The target was nucleoid-associated protein F4X22_06985 from Gemmatimonadota, possibly just one domain of it: MQSRMSEMQEKLERETMTAASGGGMVEVTVDGQGNIKGVSIDPSAVDPEEVEMLEDLIVAAASAAQQRAKDRMESEMRQAAGGLPLPGLGNFLGRP

The starting binder was a 123-residue nanobody (VHH): AVQLQASGGGFVQPGGSLRLSCAASGFTSSLPMVGWFRQAPGKEREFVSAIFLLLDRPYYADSVKGRFTISRDNSKNTVYLQMNSLRAEDTATYYCAALEDSFSLKPEDYDYWGQGTQVTVSS

This is the structural model for those sequences.
């Protein structure tokens, strides 16, 4: 069980997931643990008079990418347990 | 499934006010964006106002700034559009729409649409 968890953790650390907002104007990339690895911003989204919109674009993309990492982790943990729910897994991942 | 119900339309004289409501249910995400769009006969659907619910930040089309206010009721899944100082050009069918896990002010990016509510501004 711990050997499978270590292998799963290494796999997730190598995976990346990307989400976008504004039809692609901002993209955020995270690893399988939800750590932010990159942000890509289309220059057309950069307007000094619309900074709050850029902030919202970034927050939306980052939150979506991190949610995908949480969902991926839960799926991997569920498969490693043979499809049975693991007690406390949702709380471990910080899911509301 | 996401369901949106728009209401509050009606007939009003120029300079009058109306308040639209958009009741929303069935979201699977904590990051909904809810917007109002309108369509007059023979015209394309256009952006009116939206609220980014994660941060409670409103957005407005230039044509409605200062006259329309978007808000939400934290105890309900309802978004409101207060429309003041209405003009004949505000006559349209108004639609509420929602976008999960993203941000956009463009109607083509929204995934879920409610039935429209008619707003008519005439003498």
């Amino acid at each position: 069980m711990q050997s499978r968890m270590s292998e799963m953790q290494e796999k997730l650390e190598r995976e990346t997931m990307t989400a976008a907002s504004g039809g692609g104007m901002v993209e955020v990339t995270v690893d399988g643990q939800g750590n932010i690895k990159g942000v890509s911003i289309d220059p057309s989204a950069v307007d000094p008079e619309e900074v709050e919109m850029l902030e919202d674009l970034i927050v939306a993309a980052a939150s979506a990418a991190q949610q995908r990492a949480k969902d991926r982790m839960e799926s991997e943990m569920r498969q490693a347990a043979g499809g049975l729910p693991l007690p406390g897994l949702g709380n471990f991942l910080g899911r509301p | 499934a996401v369901q949106l119900q728009a209401s509050g339309g009606g007939f009003v004289q120029p300079g009058g006010s109306l308040r639209l409501s958009c009741a929303a249910s069935g979201f699977t995400s904590s990051l909904p964006m809810v917007g109002w769009f309108r369509q007059a006969p023979g015209k394309e659907r256009e952006f009116v106002s939206a609220i980014f619910l994660l941060l409670d930040r409103p957005y407005y089309a230039d044509s409605v700034k200062g006259r329309f206010t978007i808000s939400r009721d934290n105890s309900k899944n309802t978004v409101y559009l207060q429309m003041n100082s209405l003009r004949a050009e505000d006559t349209a069918t108004y639609y509420c729409a929602a976008l999960e896990d993203s941000f956009s002010l463009k109607p083509e990016d929204y995934d879920y649409w409610g039935q429209g509510t008619q707003v008519t501004v005439s003498s």

The site lay mostly along a helical stretch of the target, where acidic E52, E55 and D56 sat among nonpolar M53, L57, V59 and A60, with A64, Q67 and D71 farther along. Beside it, target A20 and S21 led from a strand into a loop at G22. All structures and binding effects described here were computed, and none were measured. Numbering is sequential along each chain and follows no antibody scheme.

At the start, the binder's CDR2 met the helix through F52, L54, R57 and Y59, while CDR3 contributed F103 and L105. Each step mutated the best design so far, called the baseline, and was compared with it.

Step 1 combined L to I at position 54 with Y to D at position 59, and predicted binding suffered badly. Binder L54 had rested against target V59, while Y59 had lain on target M53 and hydrogen bonded to D56 and the backbone of E52. The variant could not be placed reliably, so its contacts were unknown. Trading an aromatic ring for a negative charge beside an acidic patch was a plausible cause, but the two mutations were not separated.

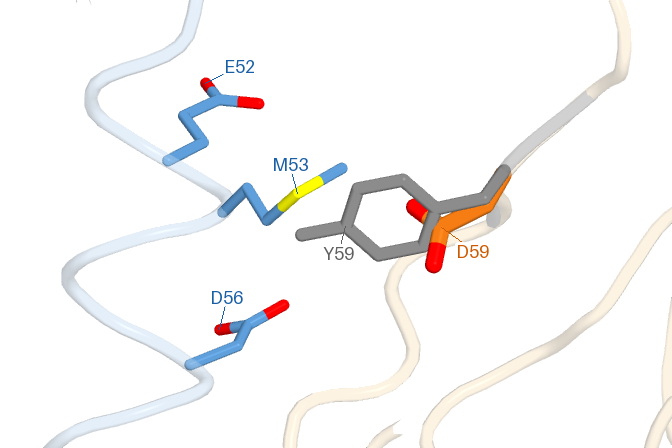
Y to D at position 59, laid onto the earlier pose near target E52, M53 and D56, with the old side chain gray, the new one orange and target residues blue. Throughout, dashed lines are the polar contacts of just the one model drawn; the text goes by what most predictions agree on, which may be fewer bonds.

In step 2, S to F at position 102 and F to L at position 103 were expected to make binding much weaker. Binder S102 had only grazed target A20, S21, G22 and A60, whereas F103 had nestled against M53, D56 and L57 and shared a backbone hydrogen bond with G22. No dependable pose emerged. A ring at 102 may have been too bulky, or leucine may have filled the space at 103 poorly, or both.

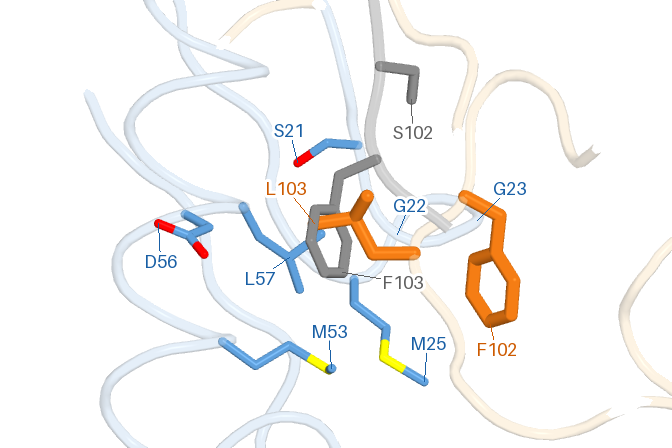
S to F at position 102 and F to L at position 103, with target residues including G22, M53, D56 and L57.

Step 3 paired S to F at position 102 with D to N at position 109, which greatly weakened modelled binding. Binder D109, also in CDR3, had just brushed target G22 and G23, and the variant again had no trustworthy pose. Suspicion fell on the phenylalanine shared with the previous step, although it was never tested alone.

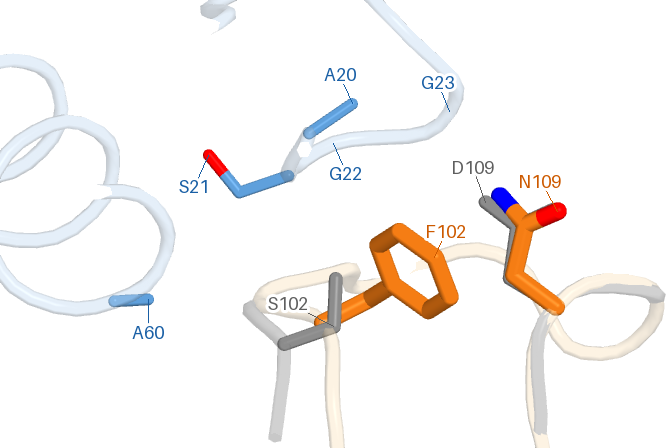
S to F at position 102 and D to N at position 109, laid onto the earlier pose near target A20, S21, G22, G23 and A60.

Carrying F to W at position 52, the step 4 binder was severely impaired in predicted binding relative to the baseline. Binder F52 had sat against target D56, V59 and A60. With tryptophan there was no convincing placement, which suggested that this patch of helix had room for a phenyl ring but not for the larger indole.

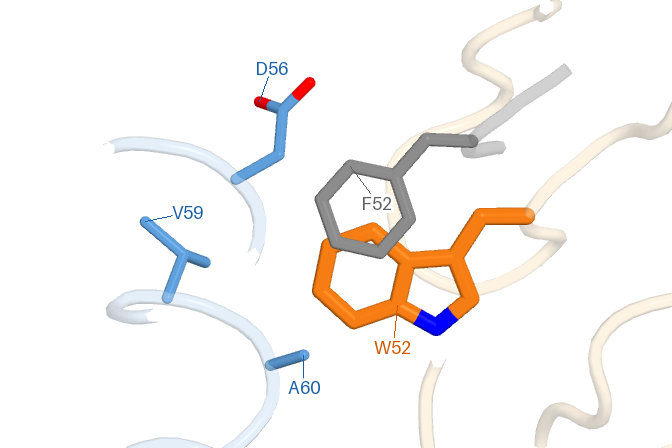
F to W at position 52, with target D56, V59 and A60.

With S to R at position 30 and D to L at position 101 in step 5, predicted binding improved greatly. Binder S30 in CDR1 had made no lasting contact, but arginine reached target Q67 and formed a salt bridge with D71. In CDR3, D101 had only skimmed target A20, A60 and A64, whereas leucine settled against A64 and Q67. A positive charge meeting a carboxylate and a nonpolar side chain covering an alanine both made chemical sense, so neither could take sole credit. Both mutations entered the baseline.

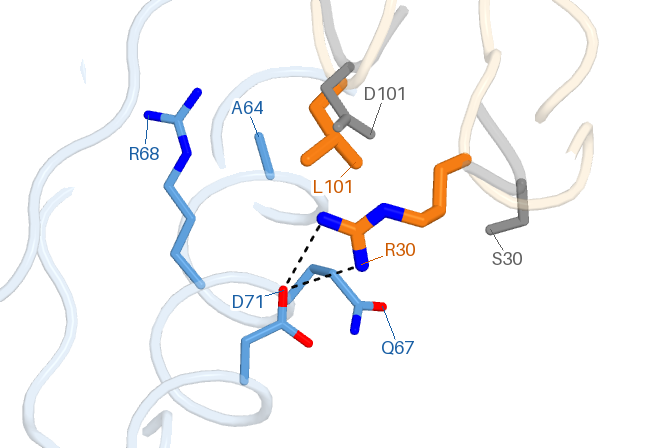
S to R at position 30 and D to L at position 101, with target A64, Q67, R68 and D71.

Step 6 tried L to G at position 101, and there was reason to expect weaker binding. The leucine's packing against target A64 and Q67 gave way to faint contact with A60 and A64. Binder L105 regained contact with target M53, but that did not make up the difference. This single mutation suggested that the leucine side chain was useful in its own right, and it stayed.

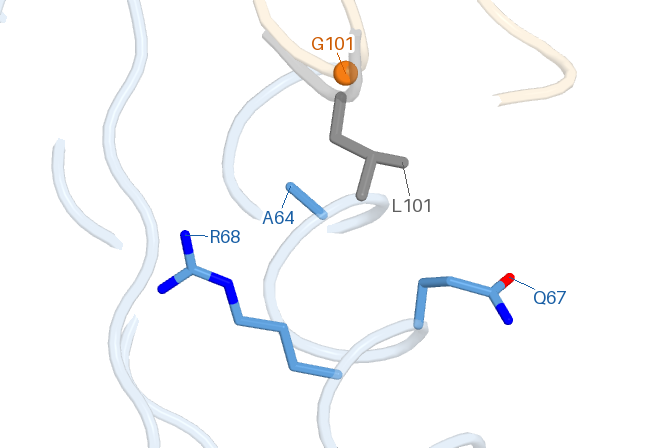
L to G at position 101, with target A64, Q67 and R68.

In step 7, Y to N at position 59 of the binder sharply weakened computed binding. In the baseline, Y59 lay against target M53 and hydrogen bonded to D56, while the variant had no reliable pose. Asparagine can also form hydrogen bonds, but it probably lacked both the reach for D56 and the broad surface to cover M53.

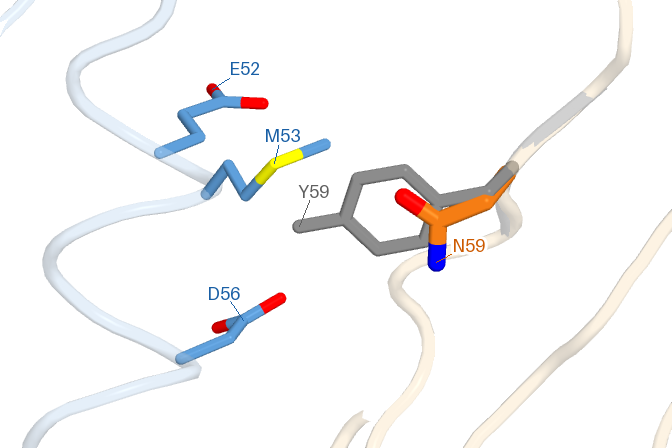
Y to N at position 59, laid onto the earlier pose near target E52, M53 and D56.

With S to G at position 102, the step 8 binder fell far below the baseline in predicted binding. By this stage binder S102 was hydrogen bonding to the backbone of target A20, and glycine left only a light touch on A60. Binder R30 also lost its contacts with target Q67 and D71. The serine may therefore have helped seat the wider interface, through its hydroxyl or by keeping CDR3 less flexible than glycine did.

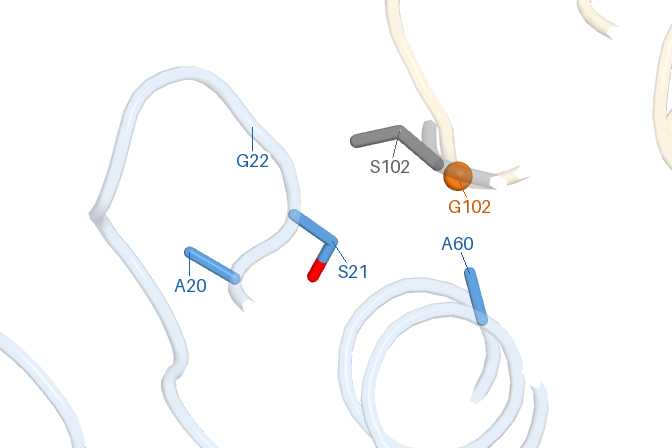
S to G at position 102, with target A20, S21, G22 and A60.

Step 9 changed L to M at position 55, and modelled binding improved. This CDR2 leucine had hardly reached target D56 and V59, whereas methionine packed against both. Binder Y59 also recovered its hydrogen bond to the backbone of target E52. The longer, unbranched side chain presumably reached the helix more easily, and M55 was carried forward.

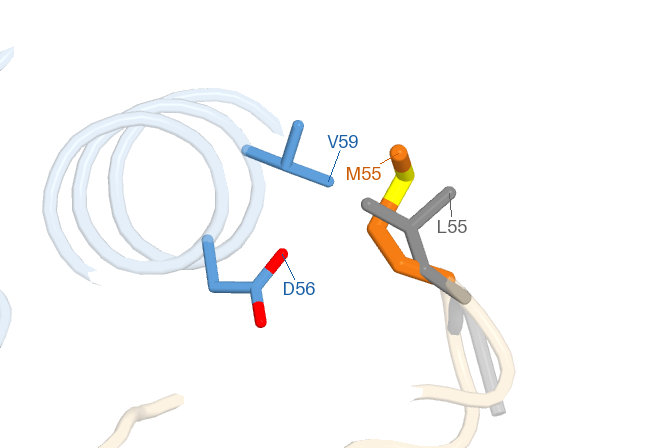
L to M at position 55, with target D56 and V59.

In step 10, R to G at position 57 was expected to make binding far weaker. Binder R57 had lain along target E52 and D56 and formed salt bridges with E52, E55 and D56. Without that side chain, no credible pose was found. The likely reason was that the acidic cluster had lost its positive partner, perhaps compounded by a looser CDR2.

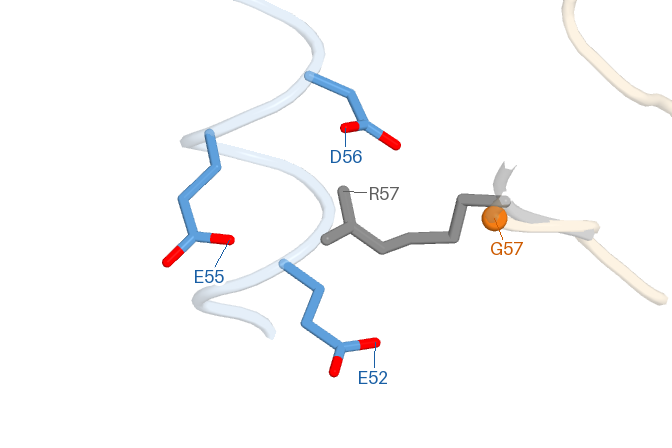
R to G at position 57, laid onto the earlier pose near target E52, E55 and D56.

Step 11, S to D at position 102 of the binder, strengthened predicted binding. The serine's hydrogen bond to the backbone of target A20 was replaced by one from aspartate to the backbone of G22. A carboxylate is a good acceptor for a backbone NH, which may explain why it suited this loop. The gain came even though binder Y59 lost its bond to the target E52 backbone, and D102 joined the baseline.

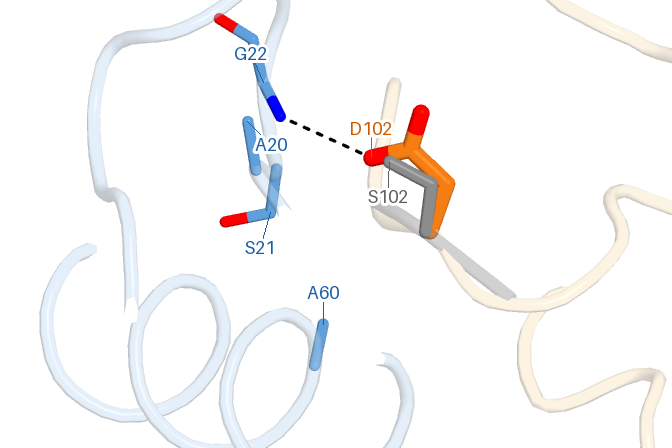
S to D at position 102, with target A20, S21, G22 and A60.

Carrying R to K at position 57, the step 12 binder was heavily impaired in computed binding. Lysine still lay against target E52 and D56, kept the salt bridge to D56 and added a hydrogen bond to the E52 backbone. However, the salt bridges to E52 and E55 were gone. Positive charge alone seemed insufficient, probably because arginine's broad guanidinium group could span carboxylates that lysine's compact amine could not.

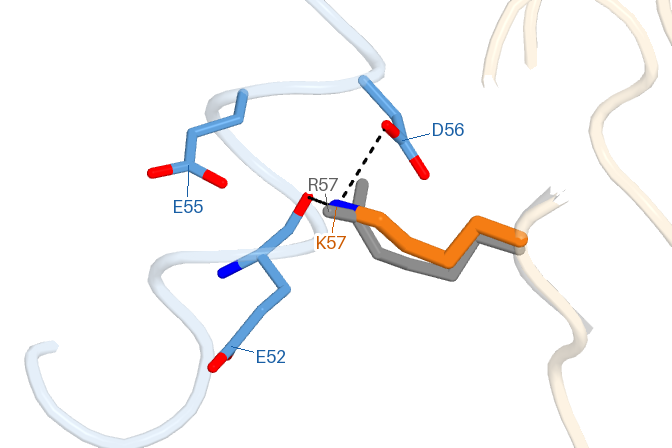
R to K at position 57, with target E52, E55 and D56.

When step 13 combined R to E at position 30 with D to L at position 102, predicted binding suffered greatly. Binder E30 kept no stable contact where arginine had engaged target Q67 and D71, and its charge may have been repelled by D71. Binder L102 lost the hydrogen bond to target G22 and merely grazed A20 and A60. Each mutation removed a polar interaction, so the loss could not be assigned to just one.

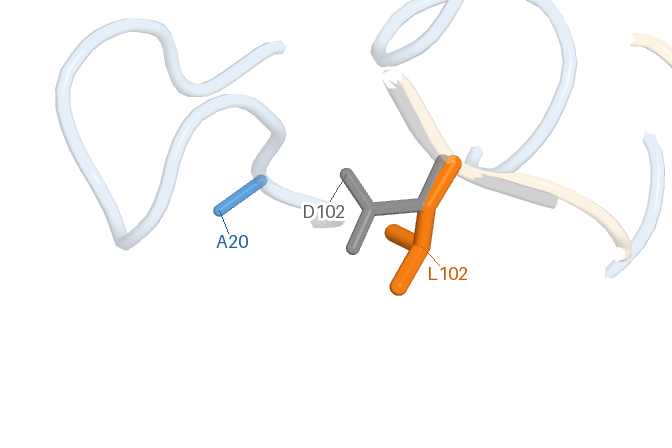
D to L at position 102, with the old binder laid onto the new pose near target A20.

Step 14 brought R to Y at position 57 and Y to N at position 59, with much weaker binding expected. The variant could not be positioned with confidence. It lacked both the arginine that had bridged target E52, E55 and D56 and the tyrosine that had met M53 and D56. Since asparagine at 59 had already fared badly alone, this said little about tyrosine at 57.

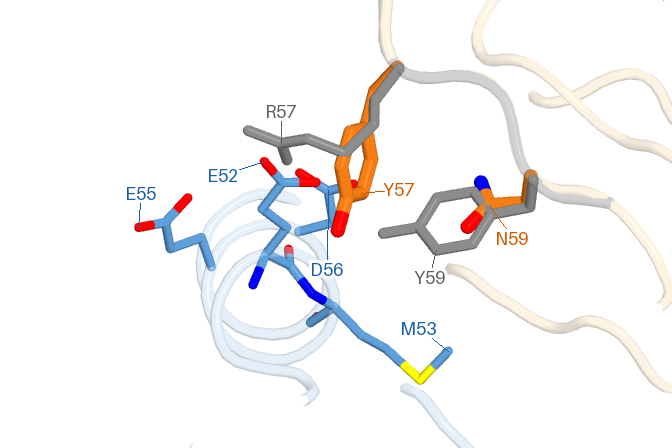
R to Y at position 57 and Y to N at position 59, laid onto the earlier pose near target E52, M53, E55 and D56.

In step 15, M to R at position 55 of the binder left modelled binding about as it was. Methionine's packing against target D56 and V59 was exchanged for a salt bridge with D56. These two long side chains apparently offered similar value through different chemistry, and the baseline kept M55.

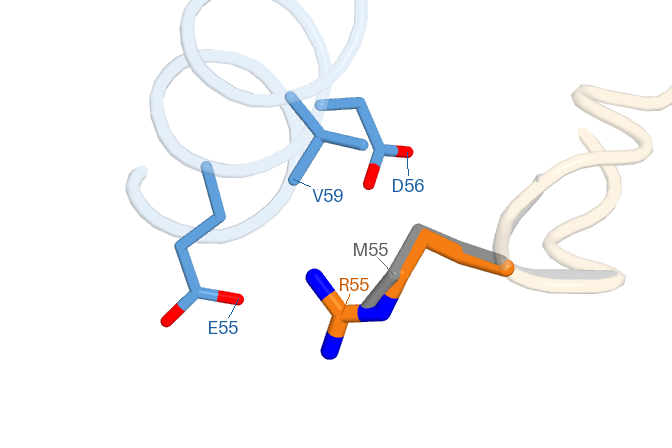
M to R at position 55, with target E55, D56 and V59.

Carrying D to E at position 109, the step 16 binder was essentially unchanged in predicted binding. Binder D109 had no persistent target contact in this baseline, and the longer glutamate only just reached target G23. That fitted a position at the edge of the interface, and D109 stayed.

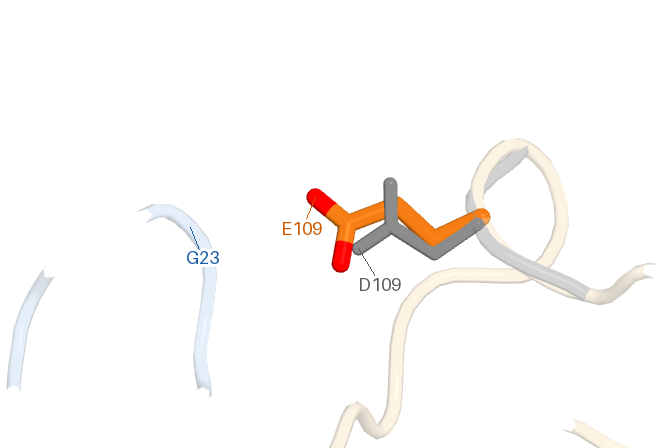
D to E at position 109, with target G23.

The best design was the one from step 11, carrying S to R at position 30, L to M at position 55, D to L at position 101 and S to D at position 102. It had a confidently modelled interface and was predicted to bind far better than the start.

Its sequence was: AVQLQASGGGFVQPGGSLRLSCAASGFTSRLPMVGWFRQAPGKEREFVSAIFLLMDRPYYADSVKGRFTISRDNSKNTVYLQMNSLRAEDTATYYCAALELDFSLKPEDYDYWGQGTQVTVSS

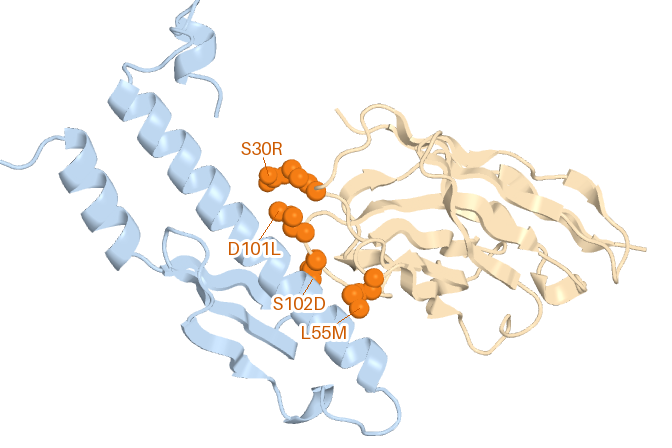
The whole final complex, with the target pale blue, the binder pale orange and the side chains that differ from the start as orange spheres.

For this target, the predictions favored a CDR2 that matched both the charge and the shape of the helix. That meant arginine at binder position 57 for target E52, E55 and D56, tyrosine at 59 for M53 and D56, and phenylalanine at 52 against D56, V59 and A60. Position 55 did best with a long side chain that reached target D56, either methionine or arginine. Binder L54 on target V59, and binder F103 on target M53, D56 and L57, remained part of the interface, though neither was mutated alone.

Around that core, the predictions favored leucine at binder position 101 against target A64 and Q67, and a short hydrogen-bonding side chain at 102, preferably aspartate, for the target backbone at G22. Arginine at 30 complemented target D71, although its contribution was never isolated. They disfavored glycine at binder positions 57, 101 and 102, asparagine at 59, and even the seemingly conservative lysine at 57 and tryptophan at 52. Acidic residues at 30 or 59 and bulky nonpolar ones at 102 also looked worth avoiding, on the weaker evidence of paired mutations.